Engineer: The target is a metal-sulfur cluster biosynthetic enzyme from Prolixibacteraceae, possibly just one domain of it.

Target sequence: MYNPEMSAMWAYNGTRRITKPEKDQIKMRDINKIKEQISKVMHPAIDCSLVDLGMVQDIELYTDEVLILTFVFPFPNIPIADKLISSVENVVKSQGLEMQYIVRVMKAEEKKNFLKMEKAAWKGGTASCSC

Starting nanobody, numbered sequentially along the chain: DVQLVESGGGSVQAGGSLRLSCAASGKTFRIFAMGWFRQAPGKEREGVAAGLRYNGRTYYADSVKGRFTVSLDNAENTVYLQMNSLKPEDTALYYCAAWKGIDESNPFSEDADYWGQGTQVTVSS

Modelled complex:
Amino acid sequence: MYNPEMSAMWAYNGTRRITKPEKDQIKMRDINKIKEQISKVMHPAIDCSLVDLGMVQDIELYTDEVLILTFVFPFPNIPIADKLISSVENVVKSQGLEMQYIVRVMKAEEKKNFLKMEKAAWKGGTASCSC
Amino acid sequence: DVQLVESGGGSVQAGGSLRLSCAASGKTFRIFAMGWFRQAPGKEREGVAAGLRYNGRTYYADSVKGRFTVSLDNAENTVYLQMNSLKPEDTALYYCAAWKGIDESNPFSEDADYWGQGTQVTVSS
């Protein structure tokens, strides 16, 4: 007999049982090296990295094969979203990982910082990123 | 790659319940979220419900909130849709869907990365 309440509880707890699988050969990942590679991914129109713009955040290893991160965009449905996602994904795949992600819109303070950097480092302008 | 297979569709009287299942196979580590869309004859496909594997967070269309419950069994790579208090307007072809990533503000705004073949749900008066 299936109980929806038990299923919800089980799903909540069902992923928690597993500890780091030492015998199954956790890939020896240095998350800081992975973050460093992602931090080199540049915006196509702004002379600044996606990480420094606040457009990529919360990078973590979710499993030994999966990296999860958050794309943070200044407004919903930005026209270049797919291009930005693909550029980061290419780097993640080059590290032997599969990328999973969340997309959200910038909070007001994040957007203020983004617009300041955009103004300073727009590739049609004379200044580079001061990140 | 990823394959999605739905089951559990059928016919039921208004006010009744059905439970849909969808099992993922193949490279299931690519799946961040699983969920359901539906399409009634002559209408556009619409999102119904979705759940994140990562943290169990769920999303629902307003038309089904309180009546439908989505749940995930990560160990079995399976998503369920419990449909209670069914109405004739819930009659549709229900598709399992899976995403590599999801937009928090509107998880149904982007096409899913993987799709099932669909299972028919018919609710009669």

Analyst: All structures and effects on binding here are computed by a model, not measured.

Engineer: The first round changes the binder's Y to G at position 54 and G to D at position 101. What do the original residues touch?

Analyst: Y54, in CDR2, rests against target Y62 and I68, while G101, in CDR3, grazes target Y101. The pair gives a large predicted loss, with no reliable bound pose. Removing the ring's packing could be responsible, as could putting a charge where glycine leaves little room.

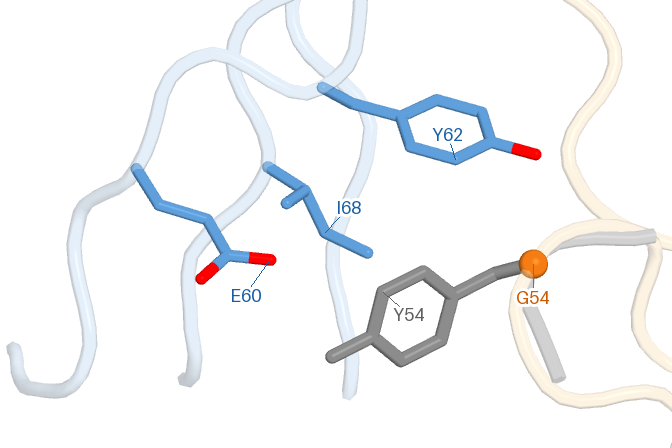
Y to G at binder position 54, overlaid on the earlier pose, with the old side chain gray, the new one orange and target E60, Y62 and I68 blue. Each close-up shows one of several predicted models, with close polar atoms joined by dashes; only those that persist from model to model count as bonds in the text.

Engineer: What about F to W at position 32?

Analyst: This CDR1 phenylalanine nestles against target I68, Q100, Y101 and I102. The variant scores far below the running best, still the starting design, and cannot be placed with confidence. The larger indole probably does not fit.

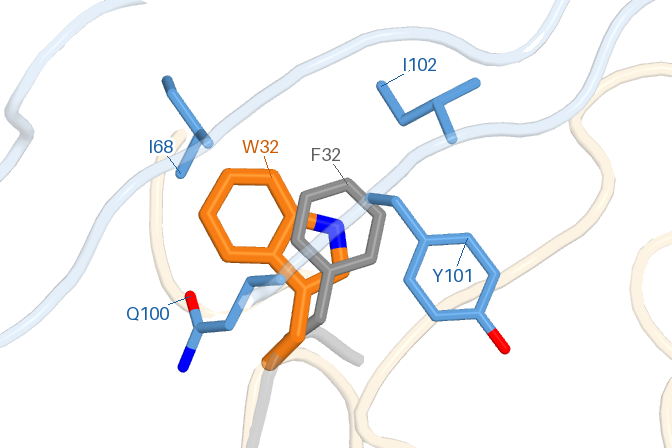
F to W at binder position 32, with target I68, Q100, Y101 and I102.

Engineer: And F to K at position 32?

Analyst: That replaces the same ring, lying between the target's isoleucines, with a flexible, charged chain. Predicted affinity falls sharply and no convincing pose emerges. Partly burying a charge on this greasy patch is likely costly.

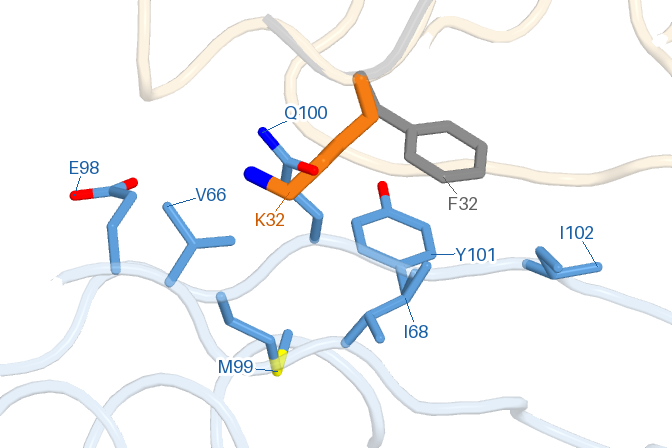
F to K at binder position 32, overlaid on the earlier pose, near target I68, Q100 and I102.

Engineer: How do R to Y at position 30 and I to R at position 102 fare together?

Analyst: Binder R30, in CDR1, leans on target E98 and forms a salt bridge with it. Binder I102, in CDR3, makes backbone hydrogen bonds with target Y101 and V103. The result is a much poorer predicted binder with no trustworthy pose. Tyrosine cannot keep the charge pair, and arginine might disturb the backbone pairing, but their effects cannot be separated.

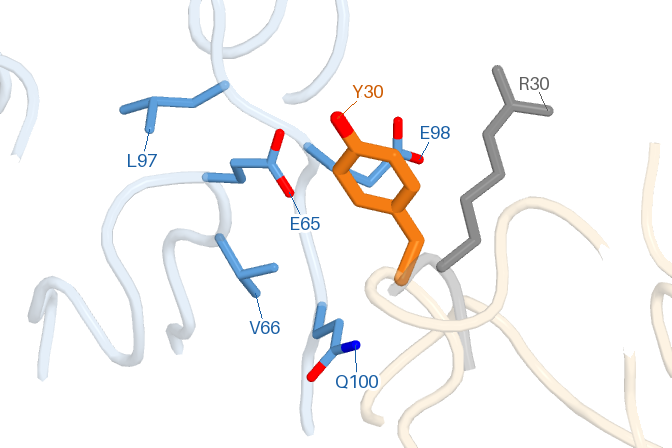
R to Y at binder position 30, overlaid on the earlier pose, near target V66, E98 and Q100.

Engineer: Take R to L at position 30, F to Y at position 32 and G to L at position 101.

Analyst: These replace the binder's partner for target E98, its ring against target I68 and I102, and its glycine beside target Y101. Predicted binding is far weaker, and the arrangement of the complex is uncertain. The lost charge, the added hydroxyl or crowding at the former glycine could each contribute.

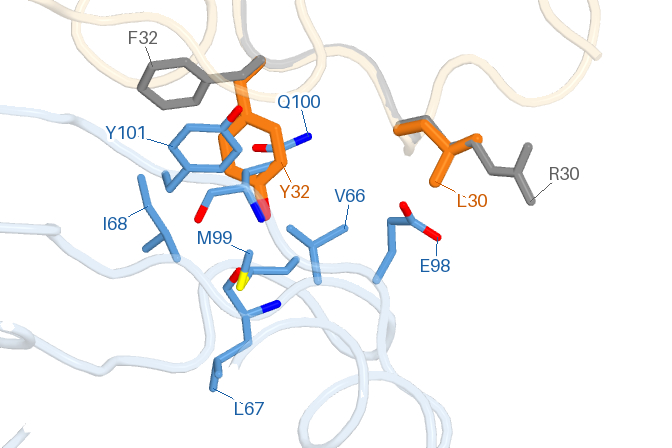
F to Y at binder position 32 and R to L at position 30, overlaid on the earlier pose, near target I68, E98 and Q100.

Engineer: What happens with K to W at position 100?

Analyst: Binder K100, in CDR3, forms a salt bridge with E89 on a target helix, sits near the like-charged target K93, and bonds backbone to backbone with target Y101. The predicted loss is large, and no dependable pose remains. Tryptophan is bulky and cannot pair with a glutamate's charge, which probably outweighs any relief from the repulsion.

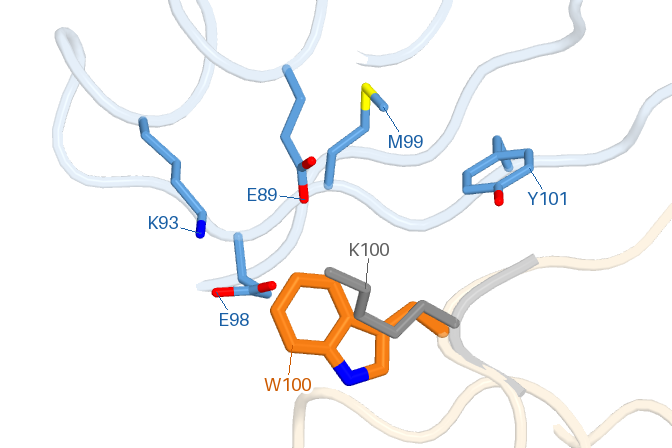
K to W at binder position 100, overlaid on the earlier pose, with target E89, K93 and Y101.

Engineer: And D to S at position 103?

Analyst: Binder D103, in CDR3, lies against target V103. Predicted affinity is essentially unchanged, so the substitution is not kept. Serine only brushes the valine, suggesting that neither this packing nor the negative charge contributes much.

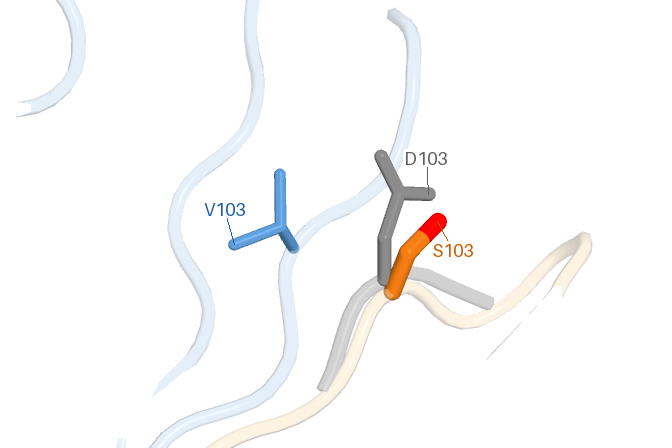
D to S at binder position 103, beside target V103.

Engineer: What does I to F at position 102 do?

Analyst: The binder's isoleucine holds target Y101 and V103 through its backbone. Phenylalanine brings a predicted gain, and this variant becomes the running best. The same hydrogen bonds persist, so the contacts do not explain the improvement.

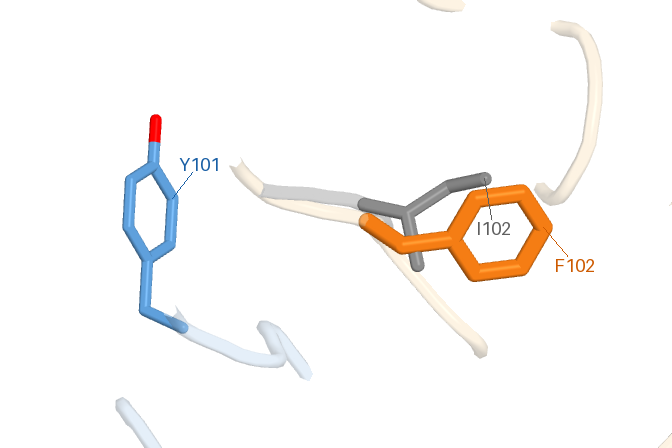
I to F at binder position 102, beside target Y101.

Engineer: Consider Y to R at position 54 with E to L at position 110.

Analyst: Binder Y54 sits on target Y62 and I68, and E110, in CDR3, has no lasting target contact. The variant scores above the running best, and both substitutions carry forward. R54 preserves the packing and adds a salt bridge to target E60. L110 lightly touches target Y101 and V103, while binder F29 loses contact with target V66. Arginine plausibly suits this spot because its long stem packs while its tip reaches the acid, though leucine may share the credit.

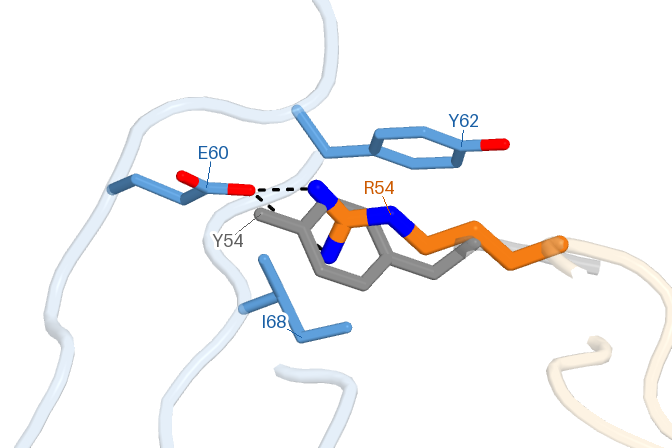
Y to R at binder position 54, with target E60, Y62 and I68.

Engineer: How about F to I at position 32 and K to R at position 100?

Analyst: Binder F32 now contacts target I68, Q100 and I102, and K100 still pairs with target E89 near K93. The variant scores about level with the running best, so neither substitution stays. I32 touches the same residues, and R100 keeps the salt bridge and backbone bond without the close approach to K93. Binder F29, L52 and S105 pick up packing on target V66, I102 and R104, respectively, to no net predicted benefit. Preserving each side chain's character seems to be tolerated.

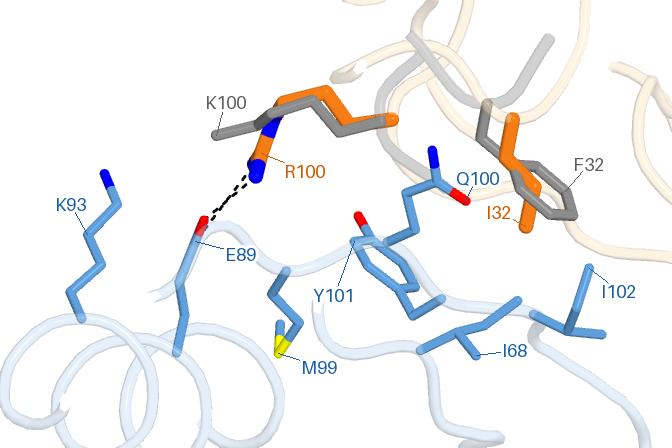
F to I at binder position 32 and K to R at position 100, with target I68, E89, K93, Q100 and I102.

Engineer: What comes of F to L at position 32 plus Y to Q at position 114?

Analyst: Binder F32 has those same contacts with target I68, Q100 and I102, whereas Y114, at the end of CDR3, makes no steady contact. This is a better predicted binder, and it becomes the running best. L32 packs only against target Q100, Q114 stays off the interface, and binder S105 now meets target V105. A smaller hydrophobic residue might let the loops settle differently, but the contacts do not show which substitution helps.

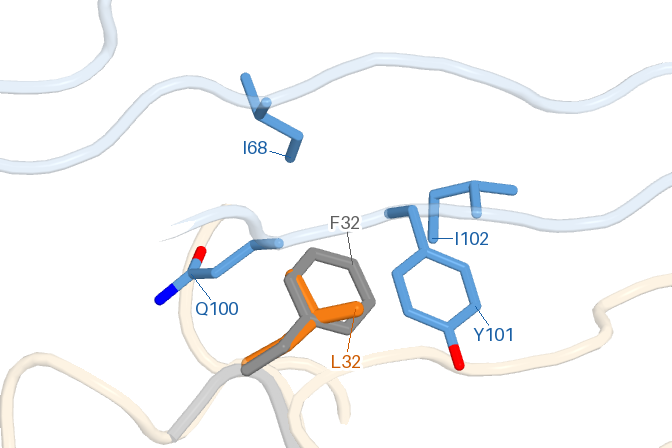
F to L at binder position 32, with target I68, Q100, Y101 and I102.

Engineer: And K to H at position 100 with S to A at position 105?

Analyst: Binder K100 bridges to target E89 and both packs against and hydrogen-bonds with target Y101. S105, in CDR3, rests on target V105 and bonds to its backbone. Predicted affinity falls steeply. H100 retains only the backbone bond, and A105 loses steady contact. Histidine is shorter and mostly neutral, and alanine lacks a hydroxyl, so both losses may count.

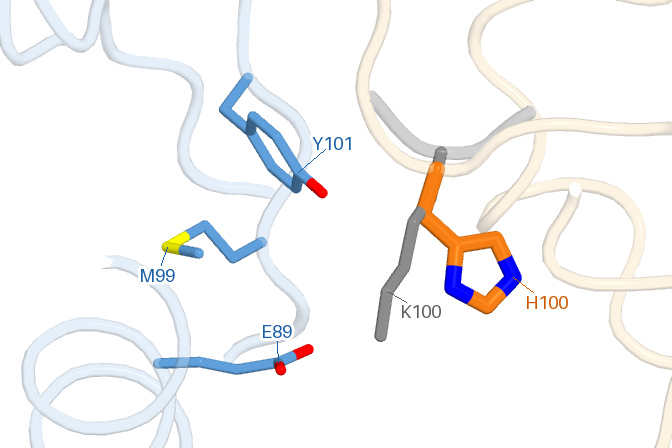
K to H at binder position 100, with target E89, M99 and Y101.

Engineer: What about K to G at position 100 and F to V at position 102?

Analyst: Binder K100 engages target E89 and Y101, and F102 pairs its backbone with target Y101 and V103. Together the substitutions give a heavy predicted loss. V102 keeps its bonds, but G100 merely skims target Q100 and Y101. Although binder L32 gains contact with target Y101, binder I31 loses its backbone bond to target Q100 and S105 lets go of target V105. Removing the lysine may loosen the whole interface, though valine's part is unresolved.

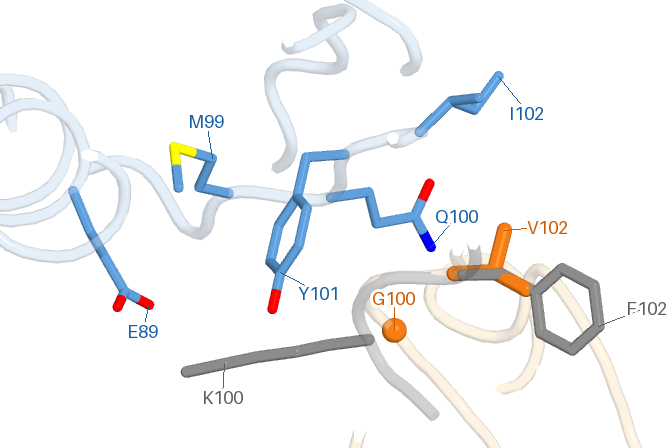
K to G at binder position 100 and F to V at position 102, with target E89, Q100, Y101 and I102.

Engineer: Take G to L at position 101 and D to N at position 103.

Analyst: Binder G101 just reaches target Y101, and D103 lies on target V103. The variant scores far below the running best and has no credible pose. Since serine is tolerated at 103, suspicion falls on replacing the glycine, whose small size or flexibility may permit the backbone pairing around it. That substitution is not tested alone, however.

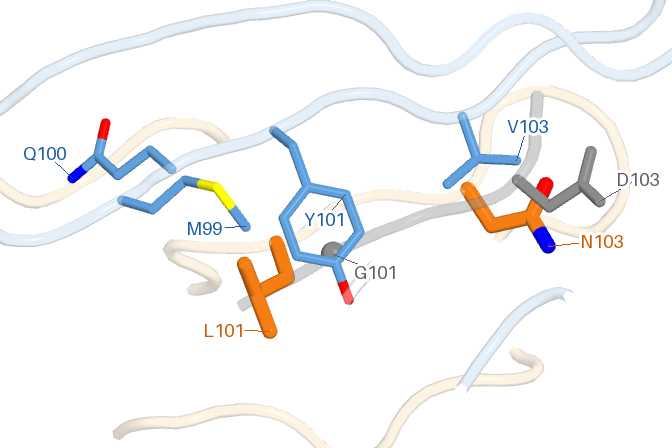
G to L at binder position 101 and D to N at position 103, with target Q100, Y101 and V103.

Engineer: What does L to D at position 32 give?

Analyst: Binder L32 sits against target Q100. With aspartate, predicted binding is much weaker and the pose is unresolved. Taken with the lysine result, this suggests the site tolerates neither sign of charge.

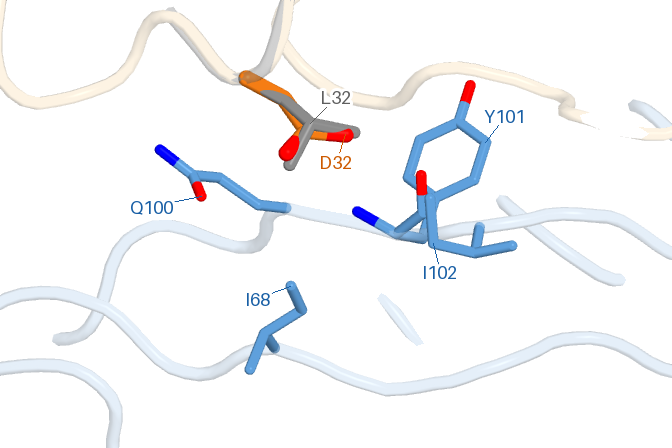
L to D at binder position 32, overlaid on the earlier pose, with target I68, Q100, Y101 and I102.

Engineer: How about R to K at position 30, F to Y at position 102 and S to E at position 109?

Analyst: Binder R30 forms a salt bridge with target E98, F102 bonds to the backbone of target Y101 and V103, and S109, in CDR3, grazes target N77. Predicted affinity rises, and all three are kept. K30 packs against E98 without the salt bridge, Y102 holds the same bonds, and E109 still only brushes N77. Binder F29 gains contact with target E65, while S105 releases target V105. These contacts do not account for the gain, but they suggest that the R30 salt bridge and S105 bond are dispensable.

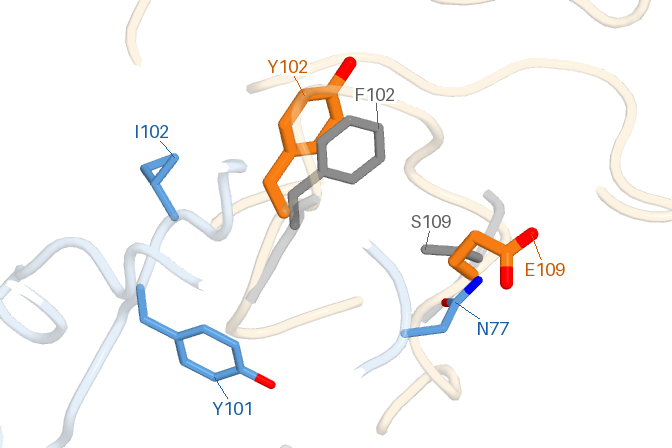
F to Y at binder position 102 and S to E at position 109, with target N77, Y101 and I102.

Engineer: Which design is best overall?

Analyst: That last variant, carrying K30, L32, R54, Y102, E109, L110 and Q114. It is a far better predicted binder than the starting design, with a confidently modelled interface.

Its sequence: DVQLVESGGGSVQAGGSLRLSCAASGKTFKILAMGWFRQAPGKEREGVAAGLRRNGRTYYADSVKGRFTVSLDNAENTVYLQMNSLKPEDTALYYCAAWKGYDESNPFELDADQWGQGTQVTVSS

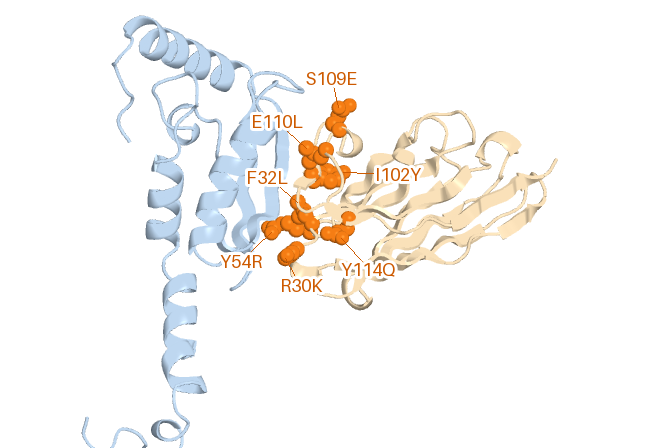
The final complex, with the target pale blue, the binder pale orange and side chains that differ from the start as orange spheres.

Engineer: So what does this target want from a binder?

Analyst: The predictions favor backbone pairing along the target strand from Q100 to V103, supplied by binder positions 29, 31, 100, 102 and 104. Around it, they favor a long, positive side chain at binder position 100 for target E89, and an aromatic at 102. Position 32 suits a moderately sized hydrophobic residue, with leucine in the best design. Arginine at 54 reaches target E60 while covering Y62 and I68. Binder F29 packs against target E65, V66 and E98, and L110 against target Y101 and V103.

They argue against tryptophan or a charge at binder position 32, and against giving up the positive charge at 100. Keeping glycine at 101 and a basic residue at 30 also looks prudent, though that evidence comes only from combined substitutions.